The target is a crAss001_48 related protein from Streptococcus equi.

Target sequence: MMFKKRIKDGKNHAIITGGAGYKTEDNKMKPHQKRFVEEYRQLTQRLSKLDKMLKKYAQGTLGFEPDCPIRLLQEQRRVMSEYVDILEARAKFEGVDLE

Starting nanobody, numbered sequentially along the chain: QVQLQESGGGSVQAGGSLRLSCVASGSFSSIREIDWYRQAPGKQRELVAGIYSYGDTDYGDFVKGRFTISRDNAKNTVYLQMDSLKPEDTAVYYCAAALRYTGGGGYDYWGHGTQVTVSS

Here is the predicted structure of the unmutated complex.
Amino acid sequence: MMFKKRIKDGKNHAIITGGAGYKTEDNKMKPHQKRFVEEYRQLTQRLSKLDKMLKKYAQGTLGFEPDCPIRLLQEQRRVMSEYVDILEARAKFEGVDLE
Amino acid sequence: QVQLQESGGGSVQAGGSLRLSCVASGSFSSIREIDWYRQAPGKQRELVAGIYSYGDTDYGDFVKGRFTISRDNAKNTVYLQMDSLKPEDTAVYYCAAALRYTGGGGYDYWGHGTQVTVSS
């Protein structure tokens, strides 16, 4: 599949006859790329907080009882972890450095 | 599927330093988190430090900046640099791994432990 649009609002250009691979300019992120990195940063921060809470619960050192069943929070953790994996994969294809 | 092996333990005088290594073999890319725990005789196992695949870290409150966790993905290894060691740091140190797709709060694999002894 050829890429469809050539020049568009200062966005990335993919100039490859049969493929999808594409690299952006060094050290310069477009607005949507900045939003993407911020989404990833916020997601990993929230996943980290959830994981830390679940660890304390398992150790018996959490200072309160969660309002919902622990299994539901574990499922939320699983879903968030999958989303992180997807964002990391997208970053590779889109040429975004996630730090 | 994943095996964890600790090394770097030993005896040191108070104020000294040790560096522990946790080498993971098998499916390293499936690991979300590698943590260090310690257990002294008669005490509960407690978190020392942890590191996530996306770079975030966690430390037990007692660490107070004395220990640093890091990783080398090329060697499938997580390190625990322990400085300013105190006799109360004497324990068996374990590494543990949690996979990307498990429910969290627990660990899927544990190492066998390495002894750290700090004499006054």

All structures and binding outcomes here are computational predictions, and none has been measured.

The first mutant combined D to E at position 35, T to D at 57, G to V at 104 and G to F at 105. It scored far below the starting design, which remained the parent. Binder D35 had formed a salt bridge with target K55, while the backbones of T57 and G104 had hydrogen-bonded to target K52 and Q74. The mutant could not be placed reliably. Bulk on two CDR3 glycines may have distorted that loop, but no single substitution can be blamed.

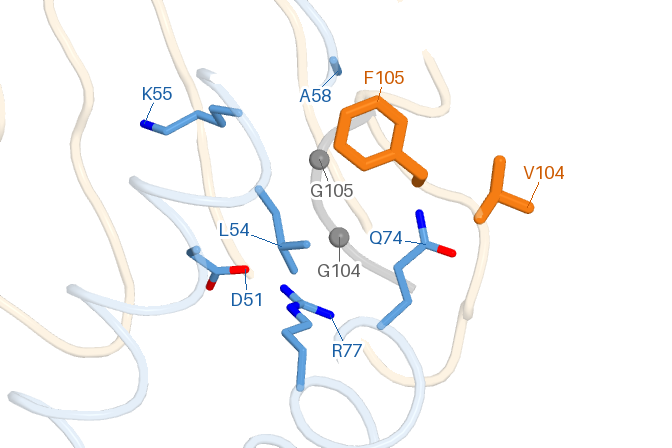
G to V at 104 and G to F at 105, overlaid on the parent's pose near target K55, Q74 and R77, with old side chains gray, new ones orange and target residues blue. The close-ups each come from a single predicted structure, whose polar contacts are dashed; the description keeps to bonds found in a majority of the models.

With E to I at position 33 in CDR1, the modelled interaction got weaker. The glutamate had sat near a like charge, target D51, but had also formed a salt bridge with target K55. Isoleucine removes both repulsion and attraction, and the resulting pose was uncertain. In this parent, the bridge apparently mattered more.

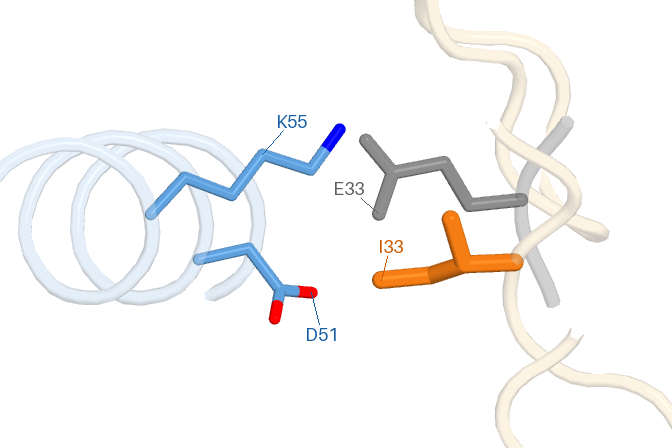
E to I at position 33, beside target D51 and K55.

Pairing L to V at position 99 with G to A at 104 gave a predicted loss. L99 had only grazed target R77, and G104 had bonded through its backbone to target Q74. No dependable pose emerged. Even a methyl group can restrict the backbone shapes open to glycine, though the valine may also have contributed.

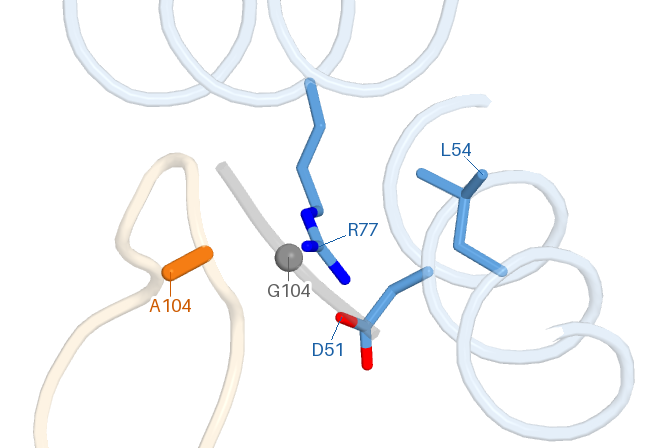
G to A at position 104, near target D51, L54 and R77.

D to Y at position 58 in CDR2 was computed to be favorable, and this mutant became the parent. The aspartate had rested against target K52 and formed a salt bridge with target K55; the tyrosine packed on both. Lysine's long hydrocarbon stem suits an aromatic ring, which may explain the result. Elsewhere, the binder's framework L47 gained contacts with target K55 and Q59, while binder R32 lost its hydrogen bonds to target S81.

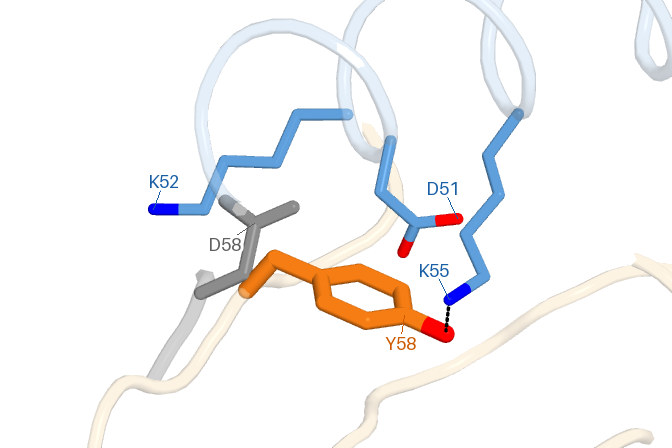
D to Y at position 58, with target D51, K52 and K55.

G to M at position 104 brought a large predicted loss. In the new parent, the glycine only brushed target R77, whereas methionine packed on target R78. That added contact does not explain the outcome, but the loop may need glycine's flexibility or small size here.

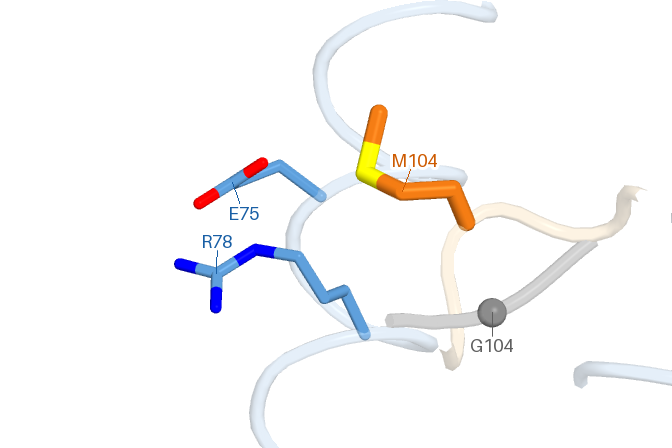
G to M at position 104, near target E75 and R78.

The next mutant carried R to P at position 32, Y to L at 52, Y to F at 101 and G to T at 104. It was computed to be strongly unfavorable. R32 had formed a salt bridge with target D85, Y52 had hydrogen-bonded to target D51, and Y101 had both packed on and hydrogen-bonded to D85. Removing a charge, two hydroxyls and a glycine left no trustworthy pose and several possible culprits.

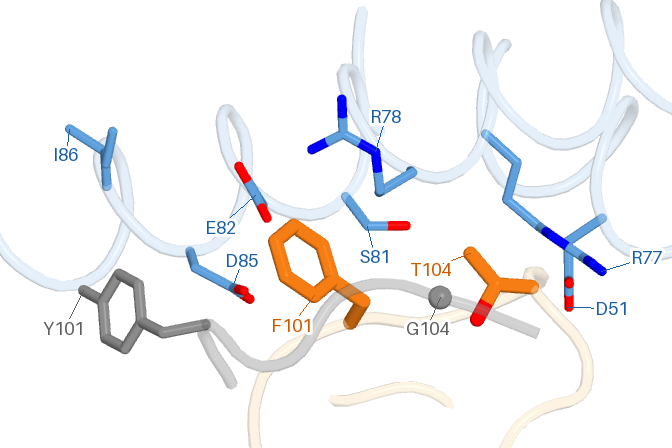
Y to F at 101 and G to T at 104, overlaid on the parent's pose near target R77, S81 and D85.

After S to N at position 53 and R to N at 100, the modelled interaction became much weaker. S53 had hydrogen-bonded to target E88, and R100 had formed salt bridges with target D85 and E88. N53 made only glancing contacts and N100 no steady ones. The binder shifted, moving its Y101 from target D85 to R77 and S81. Losing a positive charge beside this acidic pair plausibly contributed.

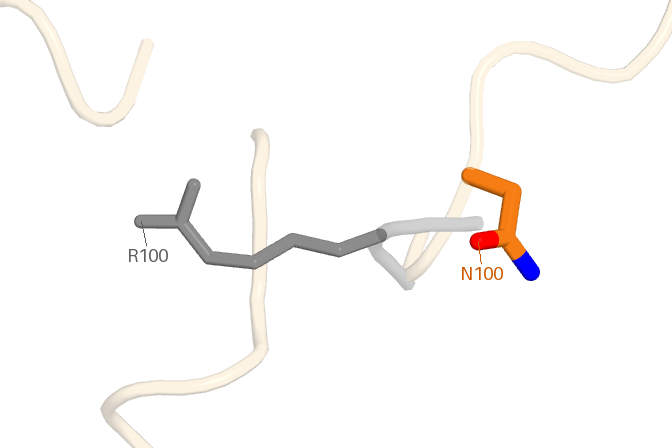
R to N at position 100, with the parent overlaid on the new pose and no target residue close enough to draw.

Y to F at position 52, S to N at 53, G to R at 105 and Y to F at 107 together scored far below the parent. Y52 and S53 had hydrogen-bonded to target D51 and E88, while the two CDR3 residues had scarcely reached the target. With the new pose unresolved, losing those CDR2 bonds is only one possible cause.

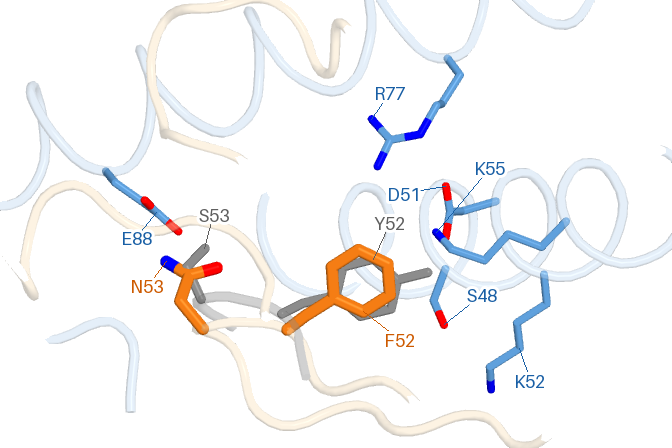
Y to F at 52 and S to N at 53, near target D51, K52 and E88.

Combining E to I at position 33 with Y to N at 54 produced a predicted gain, and both were carried forward. Y54 had packed on target Y40, T44 and V84. The smaller asparagine stayed against T44 and hydrogen-bonded to its backbone and to target S48, a good match for this polar stretch of helix. I33 gave up the bridge to target K55 but also ended the repulsion from D51. The pose shifted: binder Y52 gained contacts with target S48 and K52, while binder D61 and R100 lost bridges to target K56 and E88. Isoleucine alone had scored below an earlier parent, which points toward the asparagine, although that substitution was never tested alone.

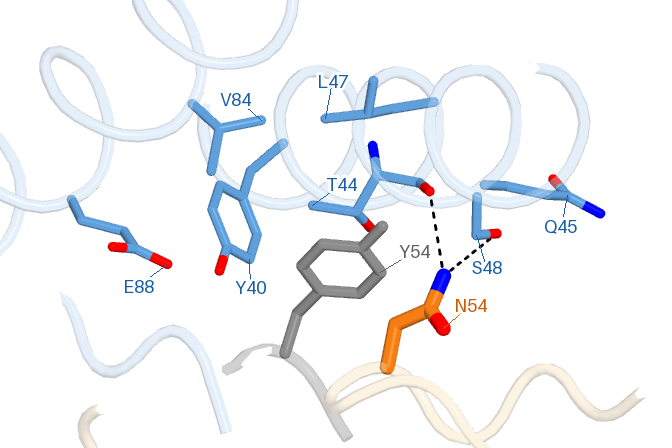
Y to N at position 54, among target Y40, T44, S48 and V84.

A mutant with Y to K at position 52, N to D at 54, Y to F at 101 and G to M at 103 showed a steep predicted loss. All four positions had been well engaged. Y52 had hydrogen-bonded to target D51 and K52, N54 to T44 and S48, and the G103 backbone to D51 and Q74, while Y101 had packed on target L47, D51 and R77. No convincing pose remained, perhaps because so many contacts were disturbed at once.

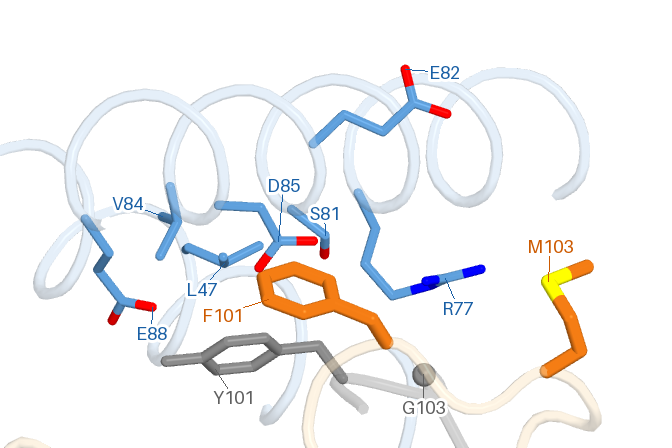
Y to F at 101 and G to M at 103, overlaid on the parent's pose near target L47, R77 and S81.

For Y to F at position 52 with Y to D at 101, the modelled interaction was again far weaker, and the pose was uncertain. Phenylalanine lacks the hydroxyl that probably linked Y52 to target D51. Aspartate removes the ring that Y101 had laid against target L47, D51 and R77, and could put a like charge near D51. Either might account for the loss.

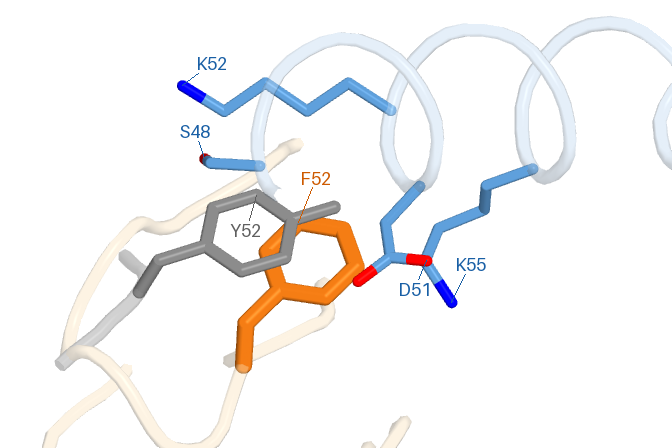
Y to F at position 52, beside target S48, D51 and K52.

I to T at position 33, Y to A at 52, R to T at 100 and G to R at 103 were jointly computed to be highly unfavorable. I33 and R100 had been marginal contacts in this parent. The mutant had no reliable placement, and the likelier causes are the missing Y52 ring and a long side chain where G103 had approached target D51 and Q74.

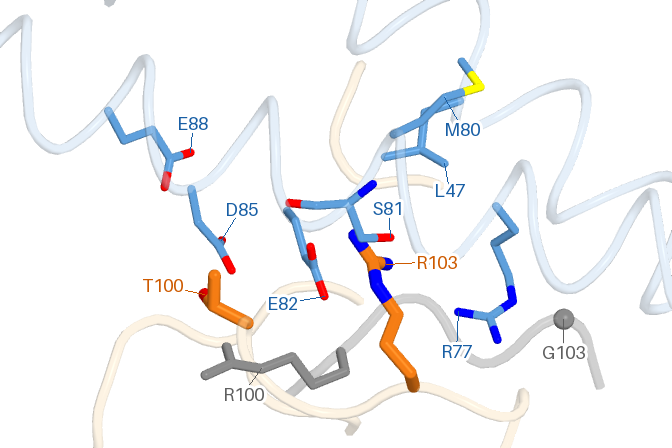
R to T at 100 and G to R at 103, overlaid on the parent's pose near target R77, S81 and D85.

R to L at position 32, on its own, scored far below the parent. The arginine had formed salt bridges with both target D85 and E88. Leucine can pair with neither, and no clear pose was found, suggesting that this positive charge anchors the binder.

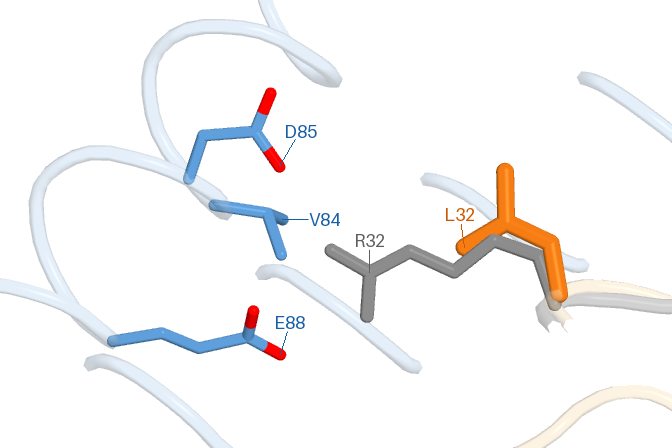
R to L at position 32, overlaid on the parent's pose beside target V84, D85 and E88.

D to Y at position 35 together with T to I at 102 led to a large predicted loss. D35 had held a salt bridge to target K55, and the T102 backbone had hydrogen-bonded to target D51. The mutant's pose was unsettled. Tyrosine cannot replace the charge, and isoleucine may have disturbed the loop, but the two effects cannot be separated.

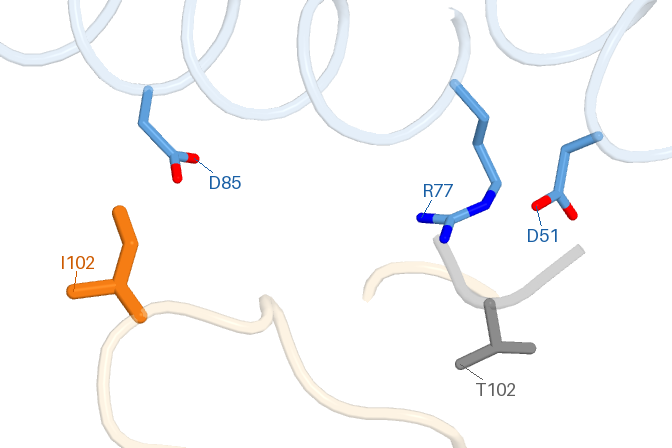
T to I at position 102, overlaid on the parent's pose near target D51, R77 and D85.

The modelled interaction weakened sharply with R to L at position 100 and G to F at 103. R100 had only skimmed target D85, whereas the G103 backbone had bonded to target D51 and Q74. No credible pose resulted, possibly because a ring does not fit where the backbone runs so close to the target.

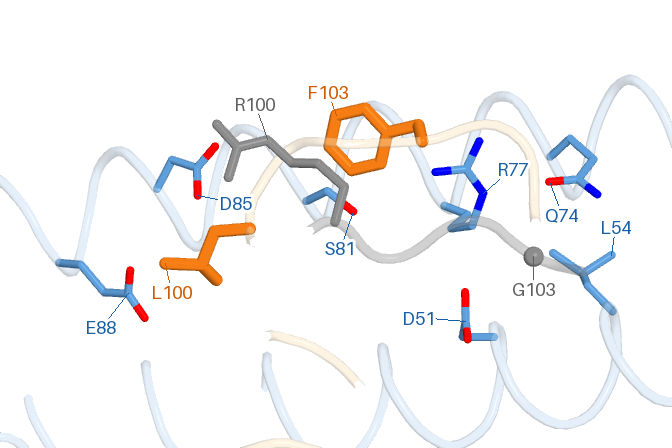
R to L at 100 and G to F at 103, overlaid on the parent's pose near target D51, Q74 and D85.

Another mutant joined R to K at position 32, I to T at 34, S to K at 53 and Y back to D at 58. It scored above the parent, and all four were kept. K32 preserved the salt bridges to target D85 and E88, and K53 added one to E88 where serine had no longer made steady contact. D58 gave up packing on target K55, stayed against K52 and formed a bridge to K56. Position 34 made no steady contact before or after, and binder Y101 gained packing on target S81. Better charge matching is a reasonable inference, though no substitution was isolated.

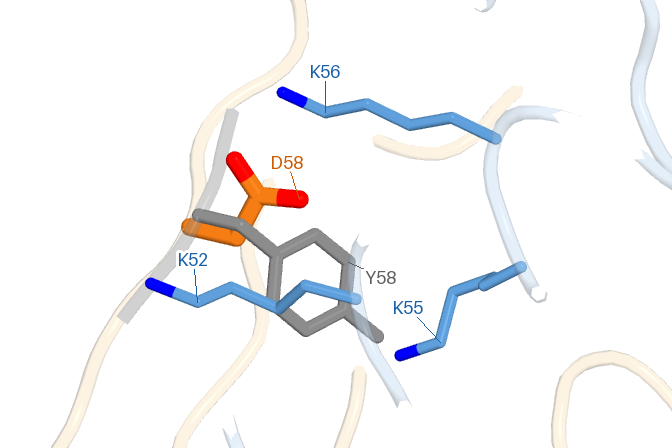
Y to D at position 58, with target K52, K55 and K56.

That mutant was the best design overall, with a confidently modelled interface and predicted binding far above the start. Its net substitutions were R to K at position 32, E to I at 33, I to T at 34, S to K at 53 and Y to N at 54.

Final sequence: QVQLQESGGGSVQAGGSLRLSCVASGSFSSIKITDWYRQAPGKQRELVAGIYKNGDTDYGDFVKGRFTISRDNAKNTVYLQMDSLKPEDTAVYYCAAALRYTGGGGYDYWGHGTQVTVSS

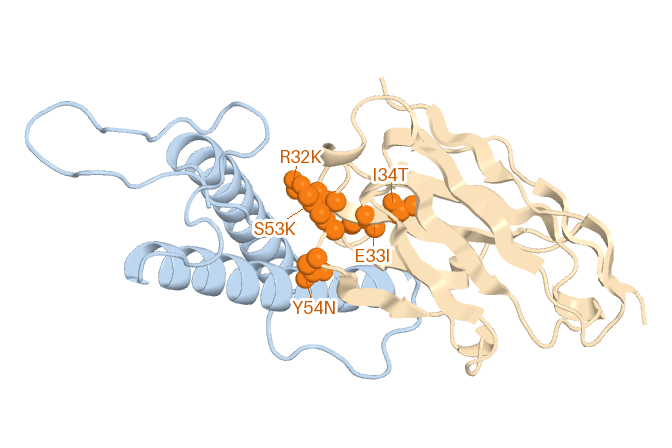
The final complex, with the target pale blue, the binder pale orange and side chains that differ from the start as orange spheres.

Against this target, the predictions favor matching two charged patches. Target D85 and E88 suit positive side chains: arginine or lysine at binder position 32, apparently helped by lysine at 53. Target K52, K55 and K56 pair with binder aspartates at 56, 35 and 58, respectively, although tyrosine at 58 was preferred in an earlier parent.

Between the patches, the models favor tyrosine at binder position 52 against target S48, D51 and K52, a small hydrogen-bonding residue at 54 for T44 and S48, and tyrosine at 101 against L47, D51, R77 and S81. The backbone of binder T102 and G103 lies close enough to bond with target D51. The predictions argue against removing the charge at 32 or enlarging G104, each of which was unfavorable alone. Replacing Y52, Y101 or G103 also looks risky, though that evidence comes only from combined substitutions.